The target is the urease accessory protein UreD from Actinomycetes.

Target sequence: MELRDAYPMGAGIRSWRRTLRLDRGDPAAVVVTDAWELADPGRVDLRLLAAAPVEVVAPGLLHAGGLAIRYDPALLTPAVEAVPLDDDELARVWGPALYRVTLSGQALVASHTLTAGRLLSR

Starting nanobody, numbered sequentially along the chain: QVQLQESGGGLVQAGGSLRLSCAASGTTLSNNANGWYRQAPGKEREFVAAINAKGETIYADSVKGRFTISRDNAKNTVYLQMNSLKPEDTAVYYCAVAIKRRGSNTYKDYWGQGTQVTVSS

The two are predicted to dock like this:
Amino acid sequence: MELRDAYPMGAGIRSWRRTLRLDRGDPAAVVVTDAWELADPGRVDLRLLAAAPVEVVAPGLLHAGGLAIRYDPALLTPAVEAVPLDDDELARVWGPALYRVTLSGQALVASHTLTAGRLLSR
Amino acid sequence: QVQLQESGGGLVQAGGSLRLSCAASGTTLSNNANGWYRQAPGKEREFVAAINAKGETIYADSVKGRFTISRDNAKNTVYLQMNSLKPEDTAVYYCAVAIKRRGSNTYKDYWGQGTQVTVSS
């Protein structure tokens, strides 16, 4: 399996562990936990790609199509941008753009949990 | 420059009601995502309710059916009506807004100082 880094700024990573889990509750959710320690103060970026436009609904809560994404707003702050797809084959599958969410923070040592699940009706 | 001021907290018996207010200056709440959060002693701050610019609302499961978020755009104020209060609702309640920086894809969060809600048995 290919290992991909969450986008740490400042180069000095002492440790980084990512765990993915499918929570089979109601509603079901994908749970991503990142635990990191940096050797020096720096910026940490966690990045996600969504197939639908992303709305910041409140601090700590995003909507992407029918998906609700929860993150810890005390640790991270979002940025949202459209990423155009130039490849015709990718655009046929995903549409004209993907939407990148960058969750940025400054914590030297932290454990952060992101939860993504379907929006509950009502 | 952006300021949020909560009011309406206090001591109430279980089963009672309180209405929290969050008045904003330096921003227009109806253009932004607004929310209520709470933090009990020794616990992490948790989401309670949110209202987006379109007026759509979302609630934490623990408060659904008991709490109602609303916004008065003319007064630039967001409210949290809390009914059927339980001792577990005891916390400092914070109002927050996420504002997109002009000319940027980044957001900045602004928080009030909080108002204490204490629910006694």

Every structure and binding outcome here is a computed prediction, not a laboratory measurement.

Are V97L, N105R and Y107V, all in the binder's CDR3 loop, worth making? The starting design has no reliable placement on UreD, so its residues have no known contacts.

Result: Probably not; binding is predicted to fall. This candidate cannot be placed either, and no single substitution can be blamed.

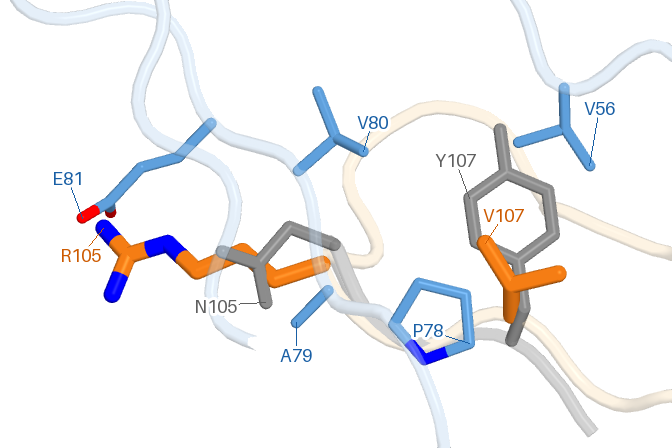
N105R and Y107V near target Val56, Pro78 and Val80, with old side chains gray, new ones orange and target residues blue. The close-ups each come from a single predicted structure, whose polar contacts are dashed; the text counts only contacts that most of the models share.

Would skipping Y107K, a lone CDR3 swap from aromatic to positively charged, mean missing a better binder?

Result: No, predicted binding declines. The tyrosine may offer something lysine lacks, though there is no dependable pose to show what.

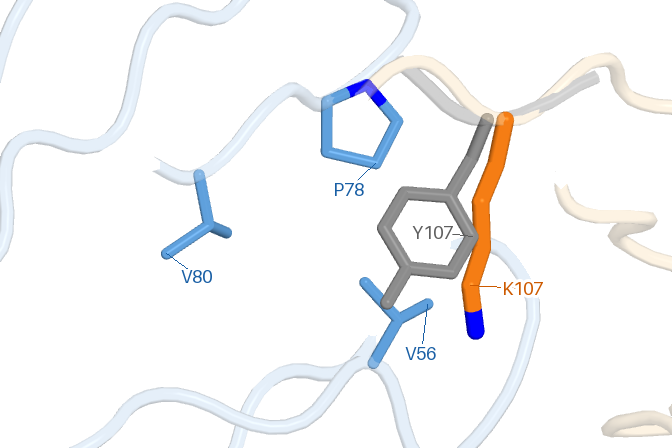
Y107K beside target Val56, Pro78 and Val80.

Weaker or stronger: the binder with I51L, which moves the branch point of a hydrophobic CDR2 side chain?

Result: Neither, by prediction. The placement is still uncertain, and the start remains the running best.

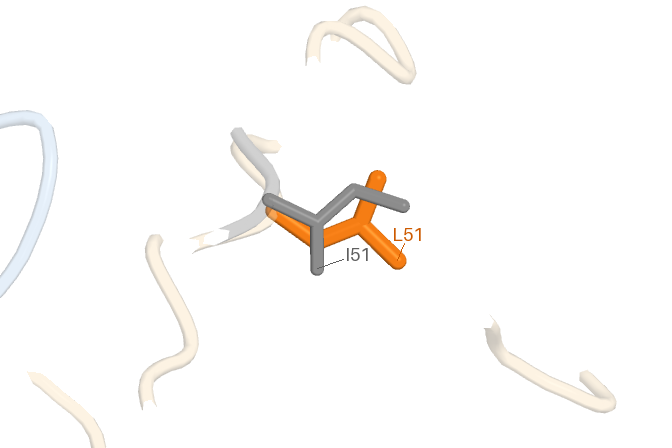
I51L, with no target residue close enough to draw.

Does pairing A50S in CDR2 with Y107V in CDR3 make this a weaker binder?

Result: Yes, it is predicted to be weaker. No contacts explain why. Every candidate that has replaced binder Tyr107 has fared worse, but A50S could contribute here.

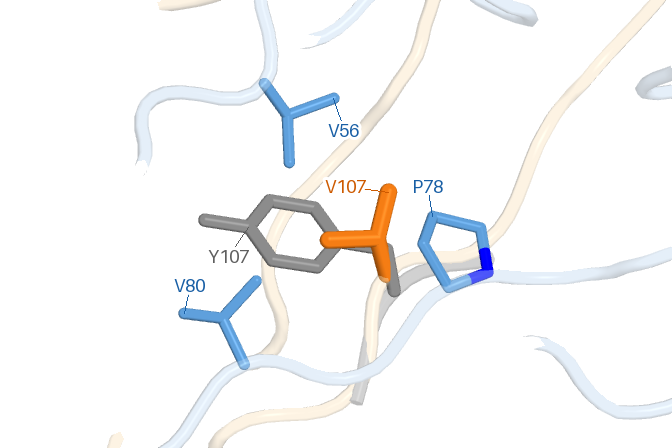
Y107V with target Val56, Pro78 and Val80.

Is binding gained or reduced with I51F in CDR2 plus T106A and D109S in CDR3?

Result: Reduced, the prediction says. The candidate adds a ring, trims a threonine and removes a negative charge, and without a settled pose the cause stays open.

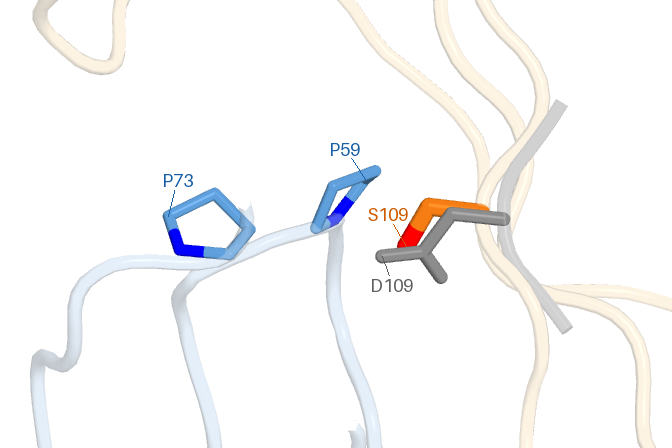
D109S near target Pro59 and Pro73.

Do A33I in CDR1, I51K in CDR2 and D109I in CDR3 push affinity up or down?

Result: Down, as computed, again with no trustworthy contacts to interpret.

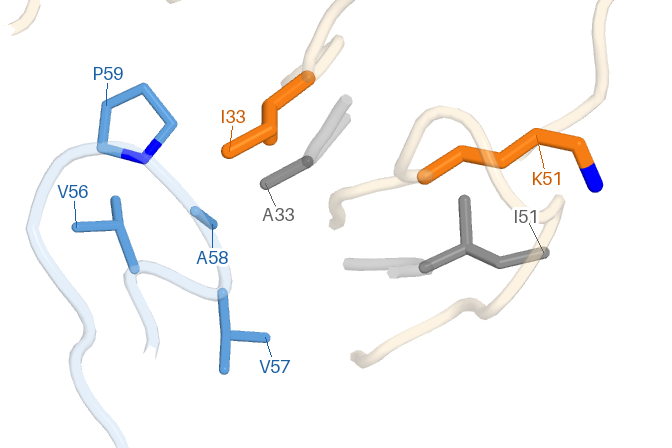
A33I and I51K with target Val56, Val57, Ala58 and Pro59.

Is it worth putting an aromatic ring into CDR2 with I58F?

Result: Not for binding; little change is expected. The pose stays unresolved, and the start is still the running best.

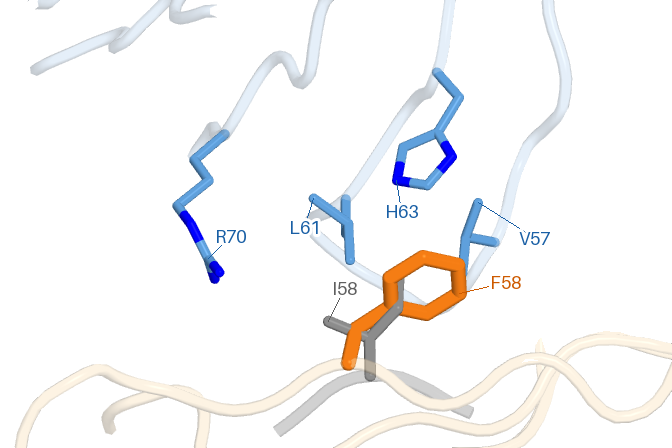
I58F among target Val57, Leu61, His63 and Arg70.

Would passing over T106R, which puts a long, positive side chain in CDR3, mean missing a better binder?

Result: Yes, it is predicted to bind better and becomes the running best. The nanobody now takes a definite pose, in which its Arg106 rests against target Ala79 and hydrogen-bonds to target Ser104. Arginine's reach probably allows contacts that threonine cannot make, apparently outweighing the nearby positive charge of target Arg43.

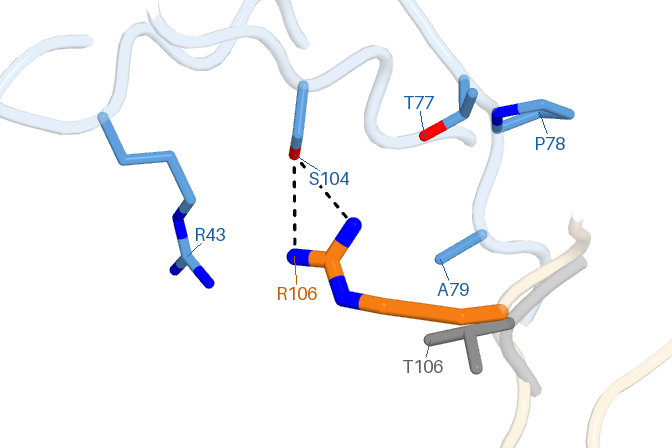
T106R with target Arg43, Ala79 and Ser104.

Is the binder weaker or stronger with A33G and N52S added? Its Ala33, in CDR1, lies against target Val57, while Asn52, in CDR2, presses on target Glu55 and hydrogen-bonds to it.

Result: Much stronger in the prediction, and both substitutions join the running best. Gly33 only grazes target Val56, Val57 and Ala58, while Ser52 sits against Val57. Binder Asn34 gains a backbone-to-backbone hydrogen bond with that same valine, although binder Tyr37 loses its contact with target Pro59. Smaller side chains plausibly let the binder's backbone approach this target strand, but neither substitution can be credited separately.

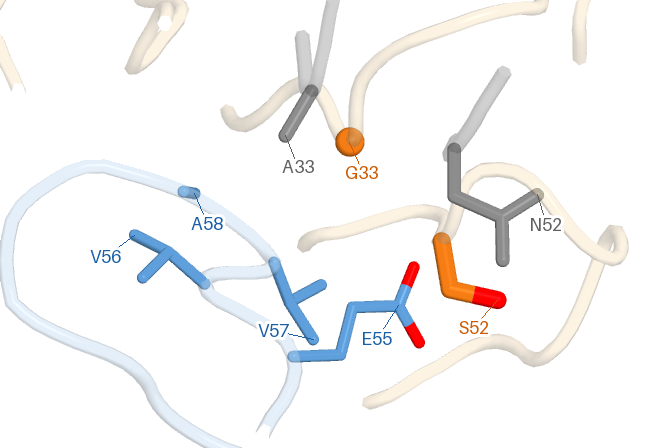
A33G and N52S along target Glu55, Val56, Val57 and Ala58.

Does A53G weaken the binder? Ala53, in CDR2, hydrogen-bonds through its backbone to target Glu55.

Result: No, predicted binding is about equivalent, and the running best keeps alanine. Glycine makes the same bond, which suggests the methyl group adds little.

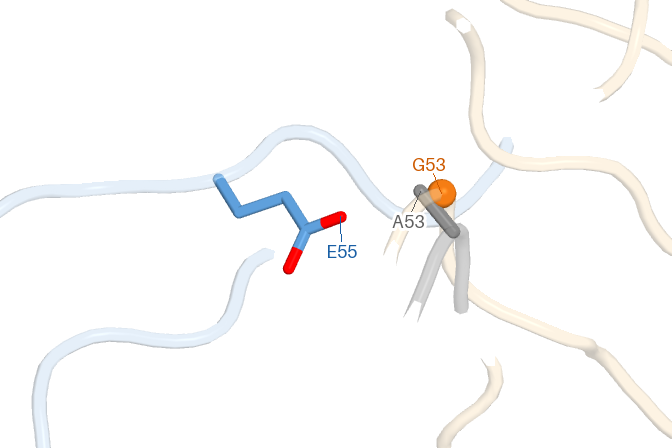
A53G beside target Glu55.

Is binding gained or reduced with K54T and E56R in CDR2? Binder Lys54 just brushes target Glu55, and binder Glu56 holds its negative charge near that same acidic residue.

Result: Neither; it is predicted to be essentially unchanged, so the running best stands. Thr54 has no lasting target contact, and Arg56 lightly touches target His63. Binder Tyr37 regains target Pro59, while binder Ser52 loses target Val57. Removing a like-charge pairing sounds helpful, but gains and losses may cancel here.

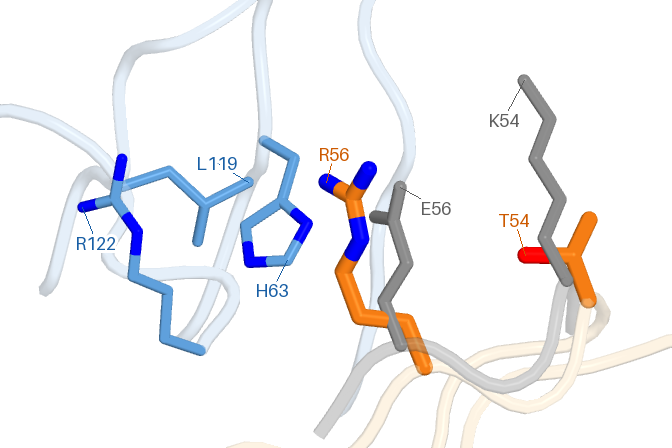
E56R and K54T with target His63, Leu119 and Arg122.

Which way do S52A, I58R and V97P push affinity? In CDR2, Ser52 meets target Val57, and Ile58 nestles against target Leu61 and His63. In CDR3, Val97 skims target Pro59.

Result: Sharply down in the prediction, and the binder can no longer be placed reliably. Arginine may suit the partly hydrophobic patch poorly, given that uncharged phenylalanine was tolerated at position 58 in the starting design. Proline could also distort the base of CDR3, and alanine removes a hydroxyl, so the blame cannot be divided.

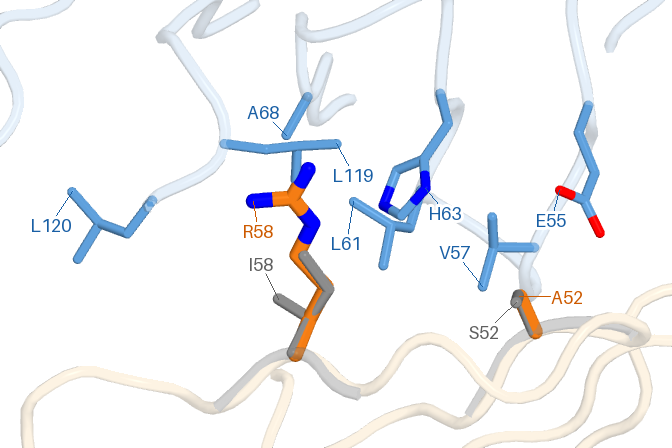
I58R and S52A laid onto the earlier design's pose, with target Glu55, Val57, Leu61 and His63.

Are G33D, N34D and Y59R worth adding? In CDR1, Gly33 lightly touches target Val56 through Ala58, and Asn34 pairs its backbone with target Val57. In CDR2, Tyr59 makes glancing contact with target Arg70.

Result: Probably not; a large fall in binding is predicted, and the pose becomes uncertain. Two aspartates may crowd the close backbone approach and be costly to strip of water, while the new arginine could repel target Arg70. None of these effects is isolated.

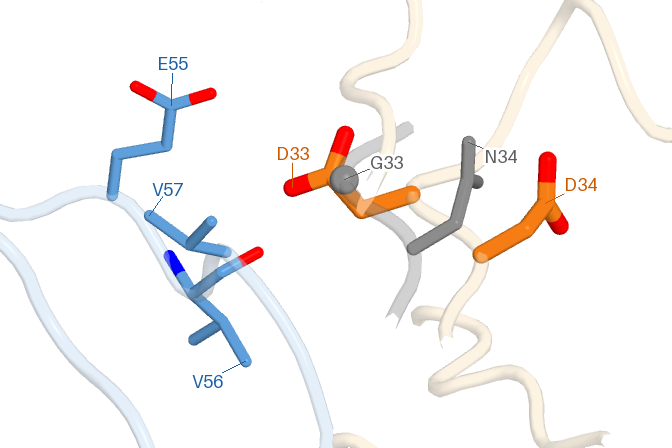
G33D and N34D near target Glu55, Val56 and Val57.

Would leaving out L29F, K54S and T57L mean missing a better binder? Leu29 in CDR1 and Thr57 in CDR2 have no consistent target contact, and Lys54 in CDR2 only just reaches target Glu55.

Result: Yes, better binding is predicted, and all three enter the running best. None of the new residues touches the target steadily, so direct contacts do not explain the gain. In the binder's framework, Tyr37 comes back against target Pro59 and Trp111 leaves target Pro73, hinting at a small shift in fit.

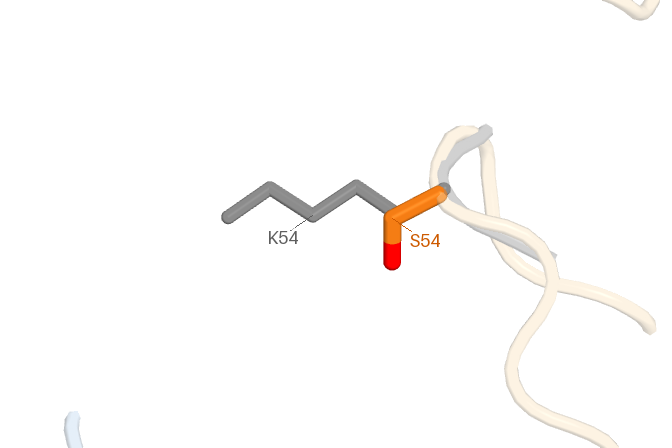
K54S, with no target residue near enough to show.

Do A53V and Y107E make a weaker binder? Ala53 in CDR2 has its backbone hydrogen bond to target Glu55. Tyr107 in CDR3 lies against target Val56 and Pro78 and shares a backbone-to-backbone hydrogen bond with that proline.

Result: Yes, it is predicted to be far weaker, and neither substitution is kept. Both new residues retain these contacts, so no lost partner explains the drop. A charged glutamate is probably a poor replacement for an aromatic ring on this hydrophobic surface, which fits the earlier declines with charged lysine and smaller valine. The branched Val53 may also strain the binder's CDR2.

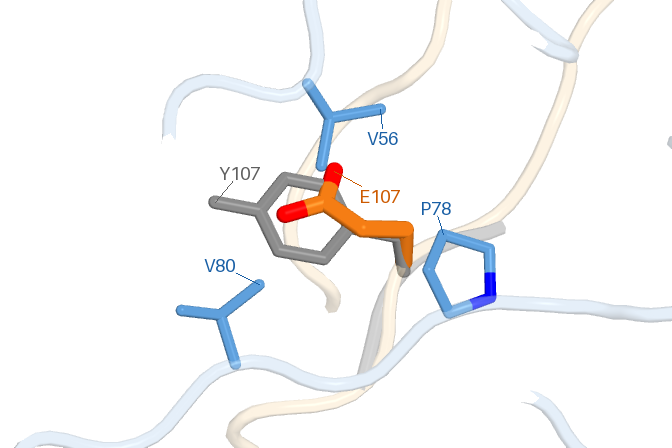
Y107E with target Val56, Pro78 and Val80.

The best design overall carries L29F, A33G, N52S, K54S, T57L and T106R. It has a confidently modelled interface and is predicted to bind far better than the start.

Final sequence: QVQLQESGGGLVQAGGSLRLSCAASGTTFSNNGNGWYRQAPGKEREFVAAISASGELIYADSVKGRFTISRDNAKNTVYLQMNSLKPEDTAVYYCAVAIKRRGSNRYKDYWGQGTQVTVSS

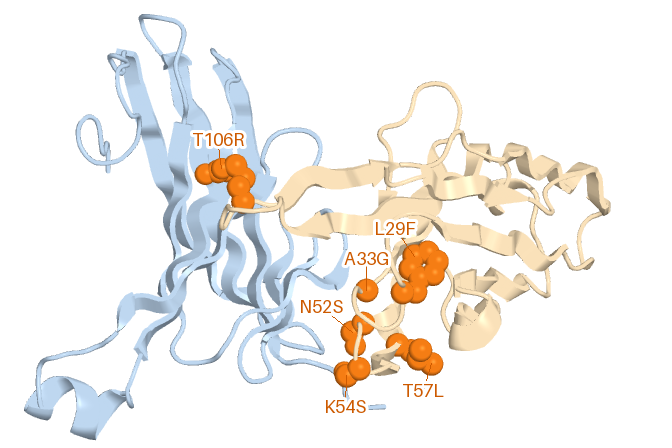
The whole final complex, with the target pale blue, the binder pale orange and side chains that differ from the start as orange spheres.

So what does UreD want from a binder? The predictions favor backbone pairing with its strands: binder Asn34 with target Val57, binder Asn105 with target Val80, and binder Tyr107 with target Pro78. They favor the small pair Gly33 and Ser52 beside the first of these bonds. In CDR3, they favor a long arginine at 106, reaching target Ala79, and an aromatic tyrosine at 107, covering target Val56 and Pro78.

Largely hydrophobic packing completes the modelled interface. Target Pro59 is surrounded by binder Tyr37, Ala96, Ala98, Asp109 and Trp111, while binder Phe47 and Ile58 cover target Leu61. Nearby, binder Glu56 hydrogen-bonds to target His63, and either alanine or glycine at binder position 53 supplies a backbone bond to target Glu55.

The predictions argue most clearly against replacing binder Tyr107. They also caution against aspartates at binder positions 33 and 34, arginines at 58 and 59, valine at 53 and proline at 97, though each of those appears only alongside other substitutions.